Researcher: A binder at this site on nucleoside diphosphate kinase regulator faces a mixed surface, with greasy side chains lying among acids, bases and backbone groups. Covering the greasy parts can pay, but stripping water from polar groups has a cost unless they find new partners.

The target sequence is: MQEKTRARRKPNIRIGASDHSKLIAFANAMAERNPDVSEELLLELDRARVVADGSIPDDVARMGSAVTFKPDTGEAKTVTLVFPGDADIAQGKISILTPIGTALIGLSPGQSISWTARDGRTHELEVLDVRKPGAPAPAETSALAAASDRA

The starting minibinder is: NLYSDRMVEILMEGYDVARNSDNPALRLLASFLFNVVLPERVRRRFRRRFGREAEEVEDEEEVEEFAELLTEEEAPAQMALVLARHRAARRAQ

Structure prediction before any mutation:
């Protein structure tokens, strides 16, 4: 019964001021429809370290980042963190409202975190790679620029 | 609440596309929608249209892990997106 060791807690996330404001607005808008998810998101945002938008390091996951992580339950996955309403599971875009999305924001490569799934089980993940928003994927193309040069 | 007759028809059509997809994320979306998200009233309509195949759960653990990537509220919109893309692809050819 003397439990001094608690479940591991995610470090305070580091988030840009504009993303922080937008996510607070989304959480409040969701409060009636999904109060548990809204409250959890607001708790994370309340304890977040809010910084200037330009001070977020490129390798720290933020809104729009492509994050490669390895869950303890399976193979490594790459997802793109998006705002609510922009999810696209077929393209690997997951919203911050998901447990994985909330767990990933603010992490950098080499960090591991435990989180509690909806079924009450504790899981772990390790971040392997983070690409900043708008960084070119391997599919870098200049076809659009070439089209512009032609009349 | 959110499951008008029109929305249910969209979800059933998208479900059929998704469950038959080569993309495992879409097959998981279909299973997640049916087994976790839909209220029983709507599940009965799916059963009438698709029979006992709609009740099959191949991997409960994968569906539970999938739920960590998508909210229950997002699932209907994702299914509608599947259908919209399927229709757009058919119009292109």
């Amino acid at each position: 019964m003397q439990e001094k060791t608690r479940a591991r807690r995610k470090p305070n996330i580091r988030i840009g001021a504009s993303d922080h404001s937008k996510l607070i607005a989304f959480a409040n808008a969701m409060a009636e429809r999904n109060p548990d998810v809204s409250e959890e998101l607001l708790l994370e945002l309340d304890r977040a370290r809010v910084v200037a938008d330009g001070s977020i390091p490129d390798d720290v996951a933020r809104m729009g980042s492509a994050v490669t992580f390895k869950p303890d339950t399976g193979e490594a996955k790459t997802v793109t963190l998006v705002f609510p309403g922009d999810a696209d599971i077929a393209q690997g875009k997951i919203s911050i409202l998901t447990p994985i999305g909330t767990a990933l924001i603010g992490l950098s490569p080499g960090q591991s975190i435990s989180w509690t799934a909806r079924d009450g089980r504790t899981h772990e993940l390790e971040v392997l790679d983070v690409r900043k928003p708008g960084a070119p994927a391997p599919a870098e193309t200049s076809a659009l620029a070439a089209a512009s040069d032609r009349a | 609440n959110l499951y008008s007759d029109r929305m249910v028809e969209i979800l059933m059509e998208g479900y059929d596309v998704a469950r038959n997809s080569d993309n495992p994320a879409l097959r998981l979306l279909a299973s997640f929608l049916f087994n976790v998200v839909l209220p029983e009233r709507v599940r009965r309509r799916f059963r009438r249209r698709f029979g006992r195949e709609a009740e099959e759960v191949e991997d409960e653990e994968e569906v539970e892990e999938f739920a960590e990537l998508l909210t229950e509220e997002e699932a209907p919109a994702q299914m509608a997106l599947v259908l919209a893309r399927h229709r757009a692809a058919r119009r292109a050819q």

Modeller: Every structure and binding effect we discuss is computed rather than measured. Each step is compared with the incumbent, the best design so far, and all swaps are in the binder.

Researcher: Quick sanity check on alanine in place of Leu69: gain, loss, or wash?

Modeller: A predicted loss. Leu69, in the binder's fourth helix, rests against the target's Ile94 and Ile100. With alanine, no reliable bound arrangement emerges. A methyl group is probably too short to cover those hydrophobic side chains, and leucine stays.

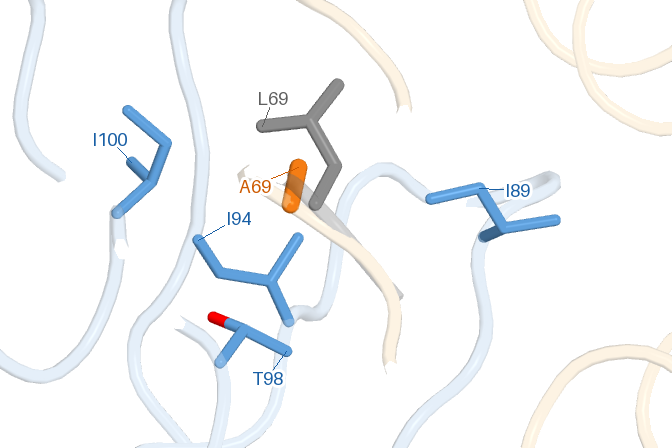
Alanine in place of Leu69 near target Ile94 and Ile100, with the old side chain gray, the new one orange and target residues blue. Here and below, any dashes link polar atoms that lie close in one sampled model; a bond that most other predictions lack is treated as absent in the text.

Researcher: How does methionine in place of Leu26 look for binding, together with phenylalanine in place of Gln78 and lysine in place of Arg85?

Modeller: Very poor; predicted binding deteriorates sharply, so the incumbent stands. In it, Leu26 in the second helix touches target Ala90. In the fifth helix, Gln78 hydrogen-bonds to the backbone of target Ala87 and Ile89, and Arg85 forms a salt bridge with target Asp88. The variant cannot be placed with confidence. Phenylalanine cannot make glutamine's hydrogen bonds, which may matter, but the swaps are not separated here.

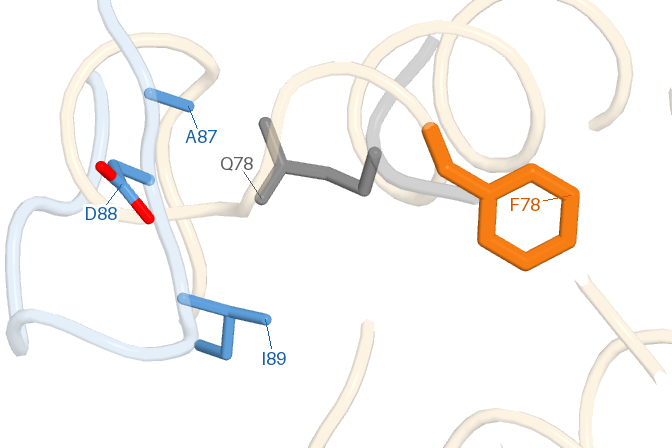
Phenylalanine in place of Gln78, overlaid on the earlier pose beside target Ala87, Asp88 and Ile89.

Researcher: Is it true that glutamate in place of Leu69, tyrosine in place of Glu73 and valine in place of Gln78 would together leave binding unaffected?

Modeller: No, modelled binding would drop steeply, and none is kept. The incumbent has Leu69 against the target's isoleucines, Glu73 in the fifth helix paired with target Arg33, and Gln78 bonded to target backbone. The variant has no dependable pose. It plausibly puts a charge on a greasy patch while removing both polar attachments, though each swap's share is unknown.

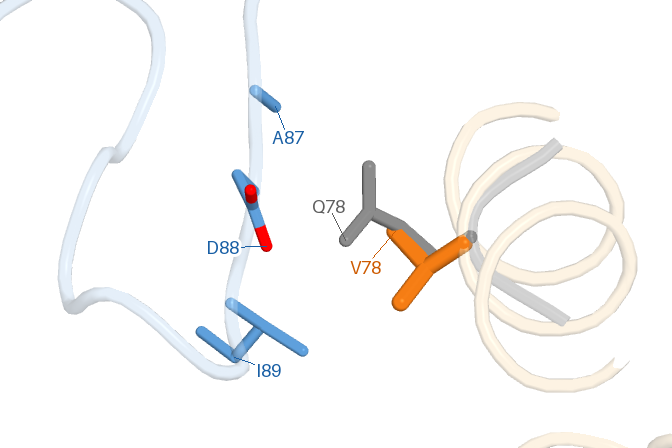
Valine in place of Gln78, overlaid on the earlier pose beside target Ala87, Asp88 and Ile89.

Researcher: Asparagine in place of Glu74: gain, loss, or wash?

Modeller: A computed loss, so glutamate stays. Glu74, in the fifth helix, hydrogen-bonds to target Ser95, whereas the shorter asparagine finds no lasting partner. The binder shifts: Phe66 leaves target Ile89, Thr71 leaves target Leu97, and Glu68 loses its backbone bond to target Ile100. That wider disturbance may matter more than the serine bond itself.

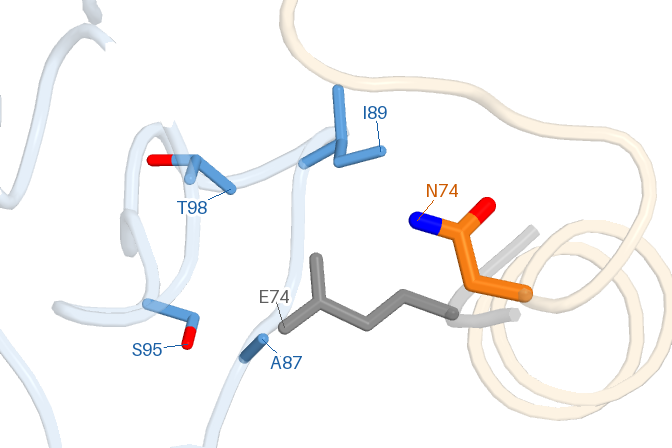
Asparagine in place of Glu74, near target Ser95 and Thr98.

Researcher: How does lysine in place of Arg85 look on its own?

Modeller: Unremarkable, with predicted binding about unchanged, and arginine remains. Lysine preserves the salt bridge to target Asp88, so either positive side chain seems to serve. This suggests that the earlier loss involving this swap owes more to the changes at binder positions 26 or 78.

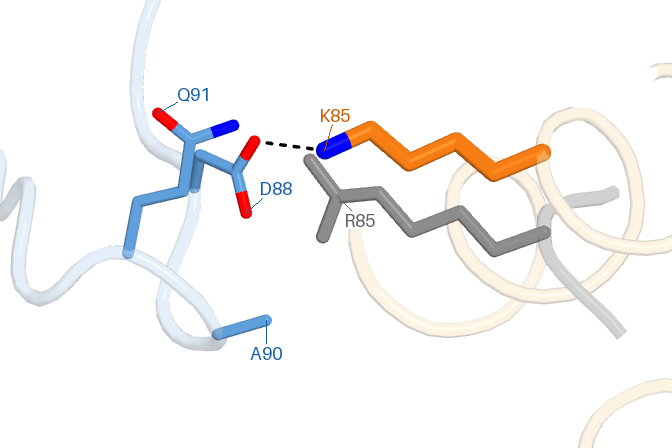
Lysine in place of Arg85, near target Asp88, Ala90 and Gln91.

Researcher: Is it true that isoleucine in place of Glu65 would leave binding unaffected?

Modeller: No, binding is predicted to rise. Glu65, in the fourth helix, hydrogen-bonds to target Thr73. Isoleucine instead nestles against target Pro71, Lys77 and Trp115, whose rings and methylene groups probably suit a hydrocarbon better. Elsewhere, binder Asn23 gains a bond to the backbone of target Ala90 and binder Glu62 pairs with target Lys77, while Glu74 loses its bond to target Ser95. This becomes the incumbent.

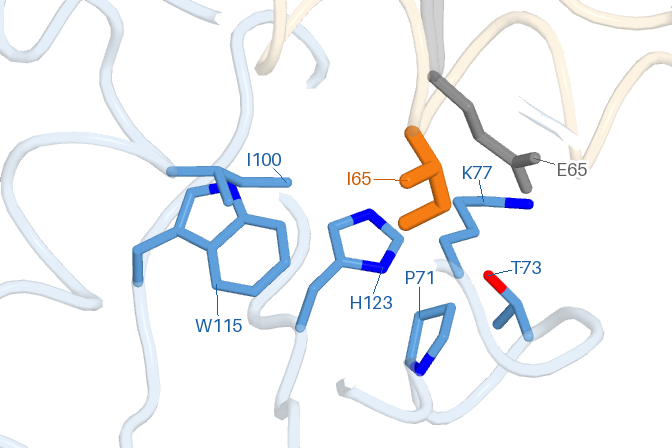
Isoleucine in place of Glu65, near target Pro71, Thr73, Lys77 and Trp115.

Researcher: Quick check on lysine in place of Arg43: gain, loss, or wash?

Modeller: A predicted wash. Neither side chain makes a persistent target contact from this third-helix position, and the charge is conserved. The incumbent holds.

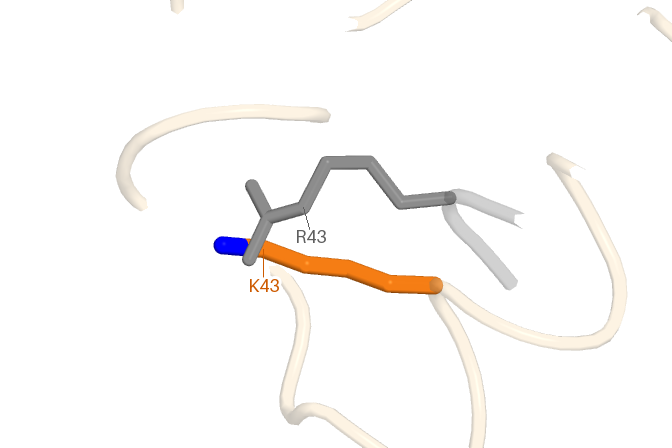
Lysine in place of Arg43, with no target residue close enough to draw.

Researcher: How does asparagine in place of Phe66 look for binding?

Modeller: Much the same in the predictions, so it is not adopted. Phe66, in the fourth helix, leans on target Ile89, while asparagine only grazes target Lys77. The recently gained Asn23 and Glu62 links disappear, but binder Ala25 and Leu70 now meet target Ile89, perhaps compensating for the missing ring.

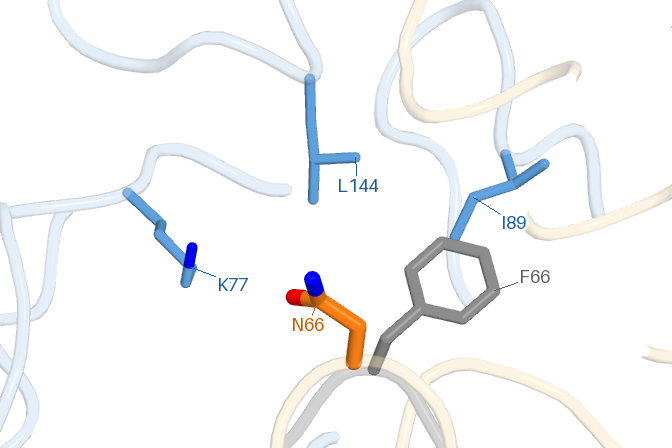
Asparagine in place of Phe66, near target Lys77, Ile89 and Leu144.

Researcher: Would glycine in place of Ala67 leave binding unaffected?

Modeller: Yes, essentially unaffected, as modelled. This fourth-helix residue hydrogen-bonds to target Arg118 through its own backbone, and glycine does likewise. Ile65 loses touch with target Trp115, and Glu73 loses its salt bridge to target Arg33, without evident cost. Alanine stays.

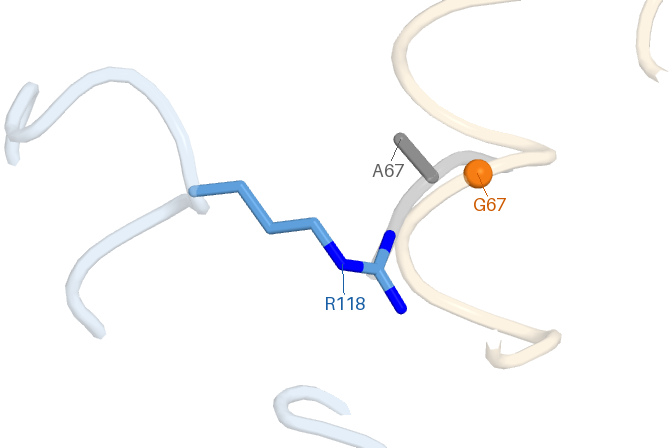
Glycine in place of Ala67, beside target Arg118.

Researcher: Proline in place of Glu73: gain, loss, or wash?

Modeller: A large predicted loss, leaving the incumbent as it is. Glutamate pairs with target Arg33, whereas the proline variant has no trustworthy placement. Beyond removing the charge, proline restricts the backbone and lacks an amide hydrogen, so it may distort the start of the fifth helix.

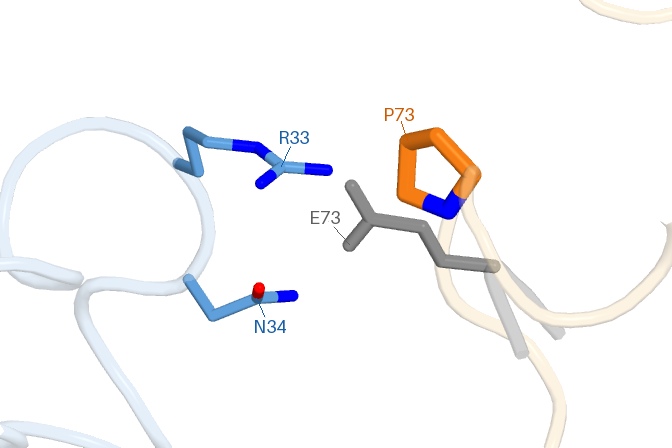
Proline in place of Glu73, overlaid on the earlier pose beside target Arg33 and Asn34.

Researcher: How does tyrosine in place of Leu70 look?

Modeller: Unremarkable, with computed binding about level. Leu70, in the loop between the fourth and fifth helices, just brushes target Thr98 and Arg118. Tyrosine lies against target Ala87, Ile89, Lys93 and Ile94 and hydrogen-bonds to that lysine's backbone. Meanwhile, Glu68 parts from target Pro99 and Glu73 loses its salt bridge, possibly offsetting the additions. The swap is not carried forward.

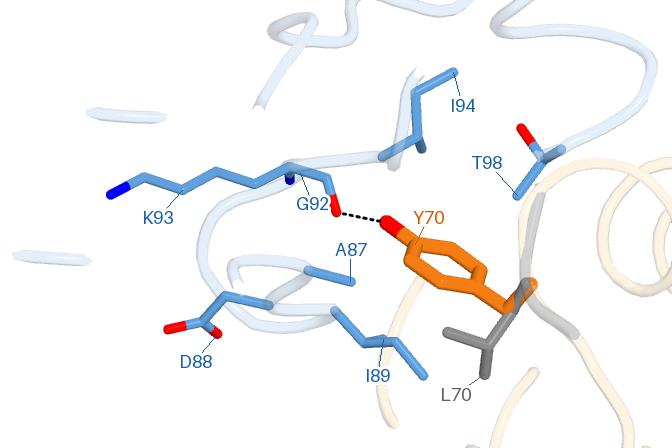
Tyrosine in place of Leu70, near target Ala87, Ile89, Lys93 and Ile94.

Researcher: Is it true that alanine in place of Val36, isoleucine in place of Leu70 and aspartate in place of Glu72 would together leave binding unaffected?

Modeller: No, binding is expected to rise, and all three enter the incumbent. Ile70 settles against target Ile89, where leucine has only glancing contacts elsewhere. At the start of the fifth helix, Asp72 forms a salt bridge with target Arg118, which glutamate hardly meets; the shorter acid may position its charge better. Position 36, in the second helix, has no stable target contact either way. The interface swaps are the likelier contributors, but neither is isolated.

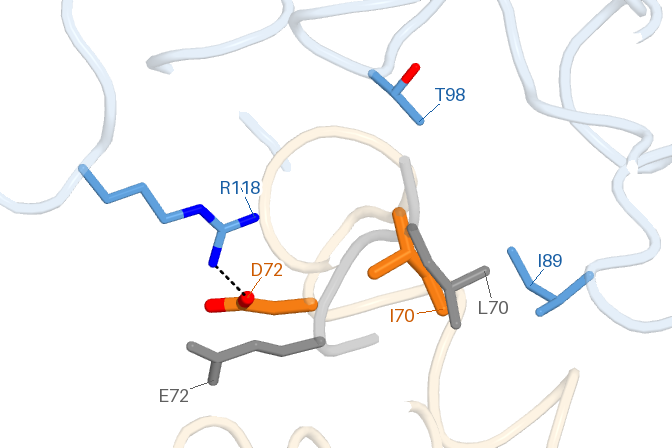
Isoleucine in place of Leu70 and aspartate in place of Glu72, near target Ile89, Thr98 and Arg118.

Researcher: Quick sanity check on leucine in place of Glu73: gain, loss, or wash?

Modeller: A modelled loss. In this incumbent, Glu73 lies against target Arg33 and Asn34 and hydrogen-bonds to the latter. Leucine holds on to neither, and Ile65 also loses contact with target His123. This polar patch appears to prefer a partner that can accept hydrogen bonds, so glutamate remains.

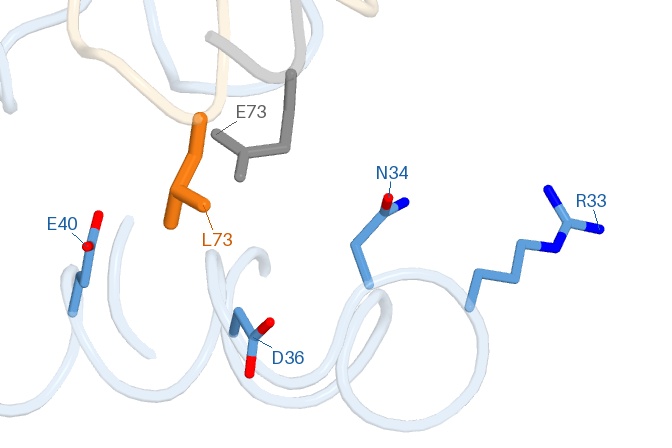
Leucine in place of Glu73, near target Arg33 and Asn34.

Researcher: How does lysine in place of Glu68 look, with serine in place of Glu73 and tryptophan in place of Arg85?

Modeller: Very poor; predicted binding falls a long way, and the incumbent stands. Glu68, in the fourth helix, sits among target Pro99, Ile100, Trp115 and Ala117. It hydrogen-bonds to that tryptophan and to the target backbone at Ile100 and Arg118. The variant yields no convincing complex. Lysine may fit badly there, while the other swaps remove the acid near target Arg33 and the base facing target Asp88. No single swap can be blamed.

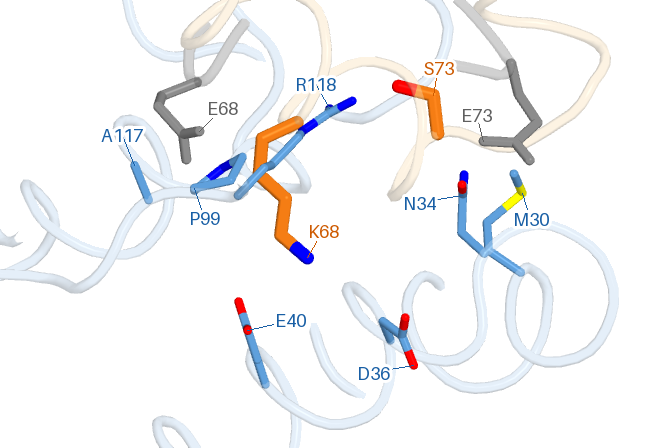
Lysine in place of Glu68 and serine in place of Glu73, overlaid on the earlier pose near target Asn34, Pro99, Ala117 and Arg118.

Researcher: Is it true that glycine in place of Glu68 would leave binding unaffected?

Modeller: No, predicted binding would rise, making this the incumbent. Glycine gives up the side-chain contacts but retains the backbone-to-backbone hydrogen bond with target Ile100, and Ile65 regains a contact with target Lys77. Contacts alone do not readily explain the gain. Perhaps burying glutamate's charge among largely nonpolar neighbors costs more than its hydrogen bonds repay.

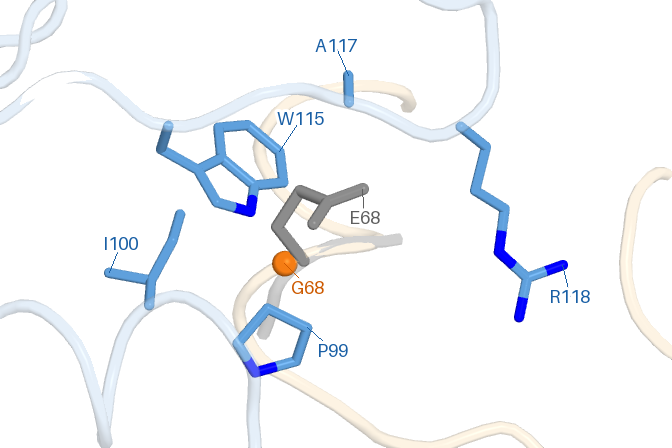
Glycine in place of Glu68, near target Pro99, Ile100, Trp115 and Ala117.

Researcher: Glutamate in place of Pro24: gain, loss, or wash?

Modeller: A computed wash. Neither residue engages the target consistently from this second-helix position. Neighboring Ala25 picks up a contact with target Ile89, to no clear benefit, and proline stays.

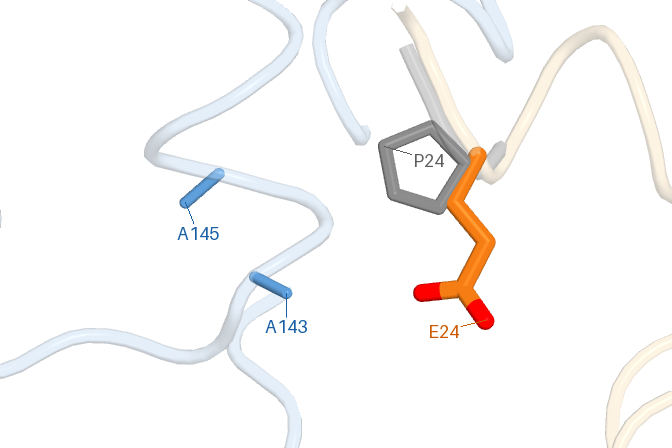
Glutamate in place of Pro24, near target Ala143 and Ala145.

Researcher: Which design comes out best overall?

Modeller: The one carrying Ala36, Ile65, Gly68, Ile70 and Asp72. It is predicted to bind far better than the start, with a confidently modelled interface.

Its sequence is: NLYSDRMVEILMEGYDVARNSDNPALRLLASFLFNAVLPERVRRRFRRRFGREAEEVEDEEEVEIFAGLITDEEAPAQMALVLARHRAARRAQ

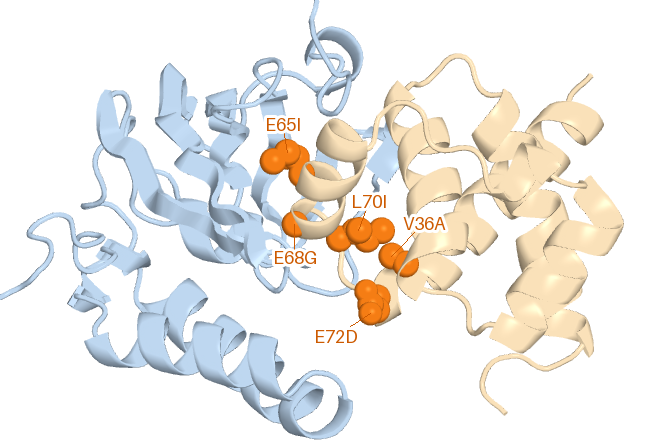
The whole final complex, with the target pale blue, the binder pale orange and side chains that differ from the start as orange spheres.

Researcher: So what does this target want from a binder?

Modeller: The predictions favor a hydrophobic center, with isoleucine at binder position 65 against target Pro71 and Trp115, and leucine at 69 against target Ile94 and Ile100. At 68, they prefer glycine to glutamate, with the backbone bond to target Ile100 intact. Ile70 against target Ile89 and Asp72 paired with target Arg118 are supported only as a set with Ala36.

Around that center, they favor matched polar partners: glutamate at 73 by target Arg33 and Asn34, glutamate over asparagine at 74, and arginine or lysine at 85 for target Asp88. Gln78, bonding to target backbone, also looks worth keeping, though that evidence comes from combined swaps. They argue against shrinking Leu69, putting proline or leucine at 73, or removing several polar attachments at once. Extra contacts, like those of tyrosine at 70, do not by themselves improve predicted binding.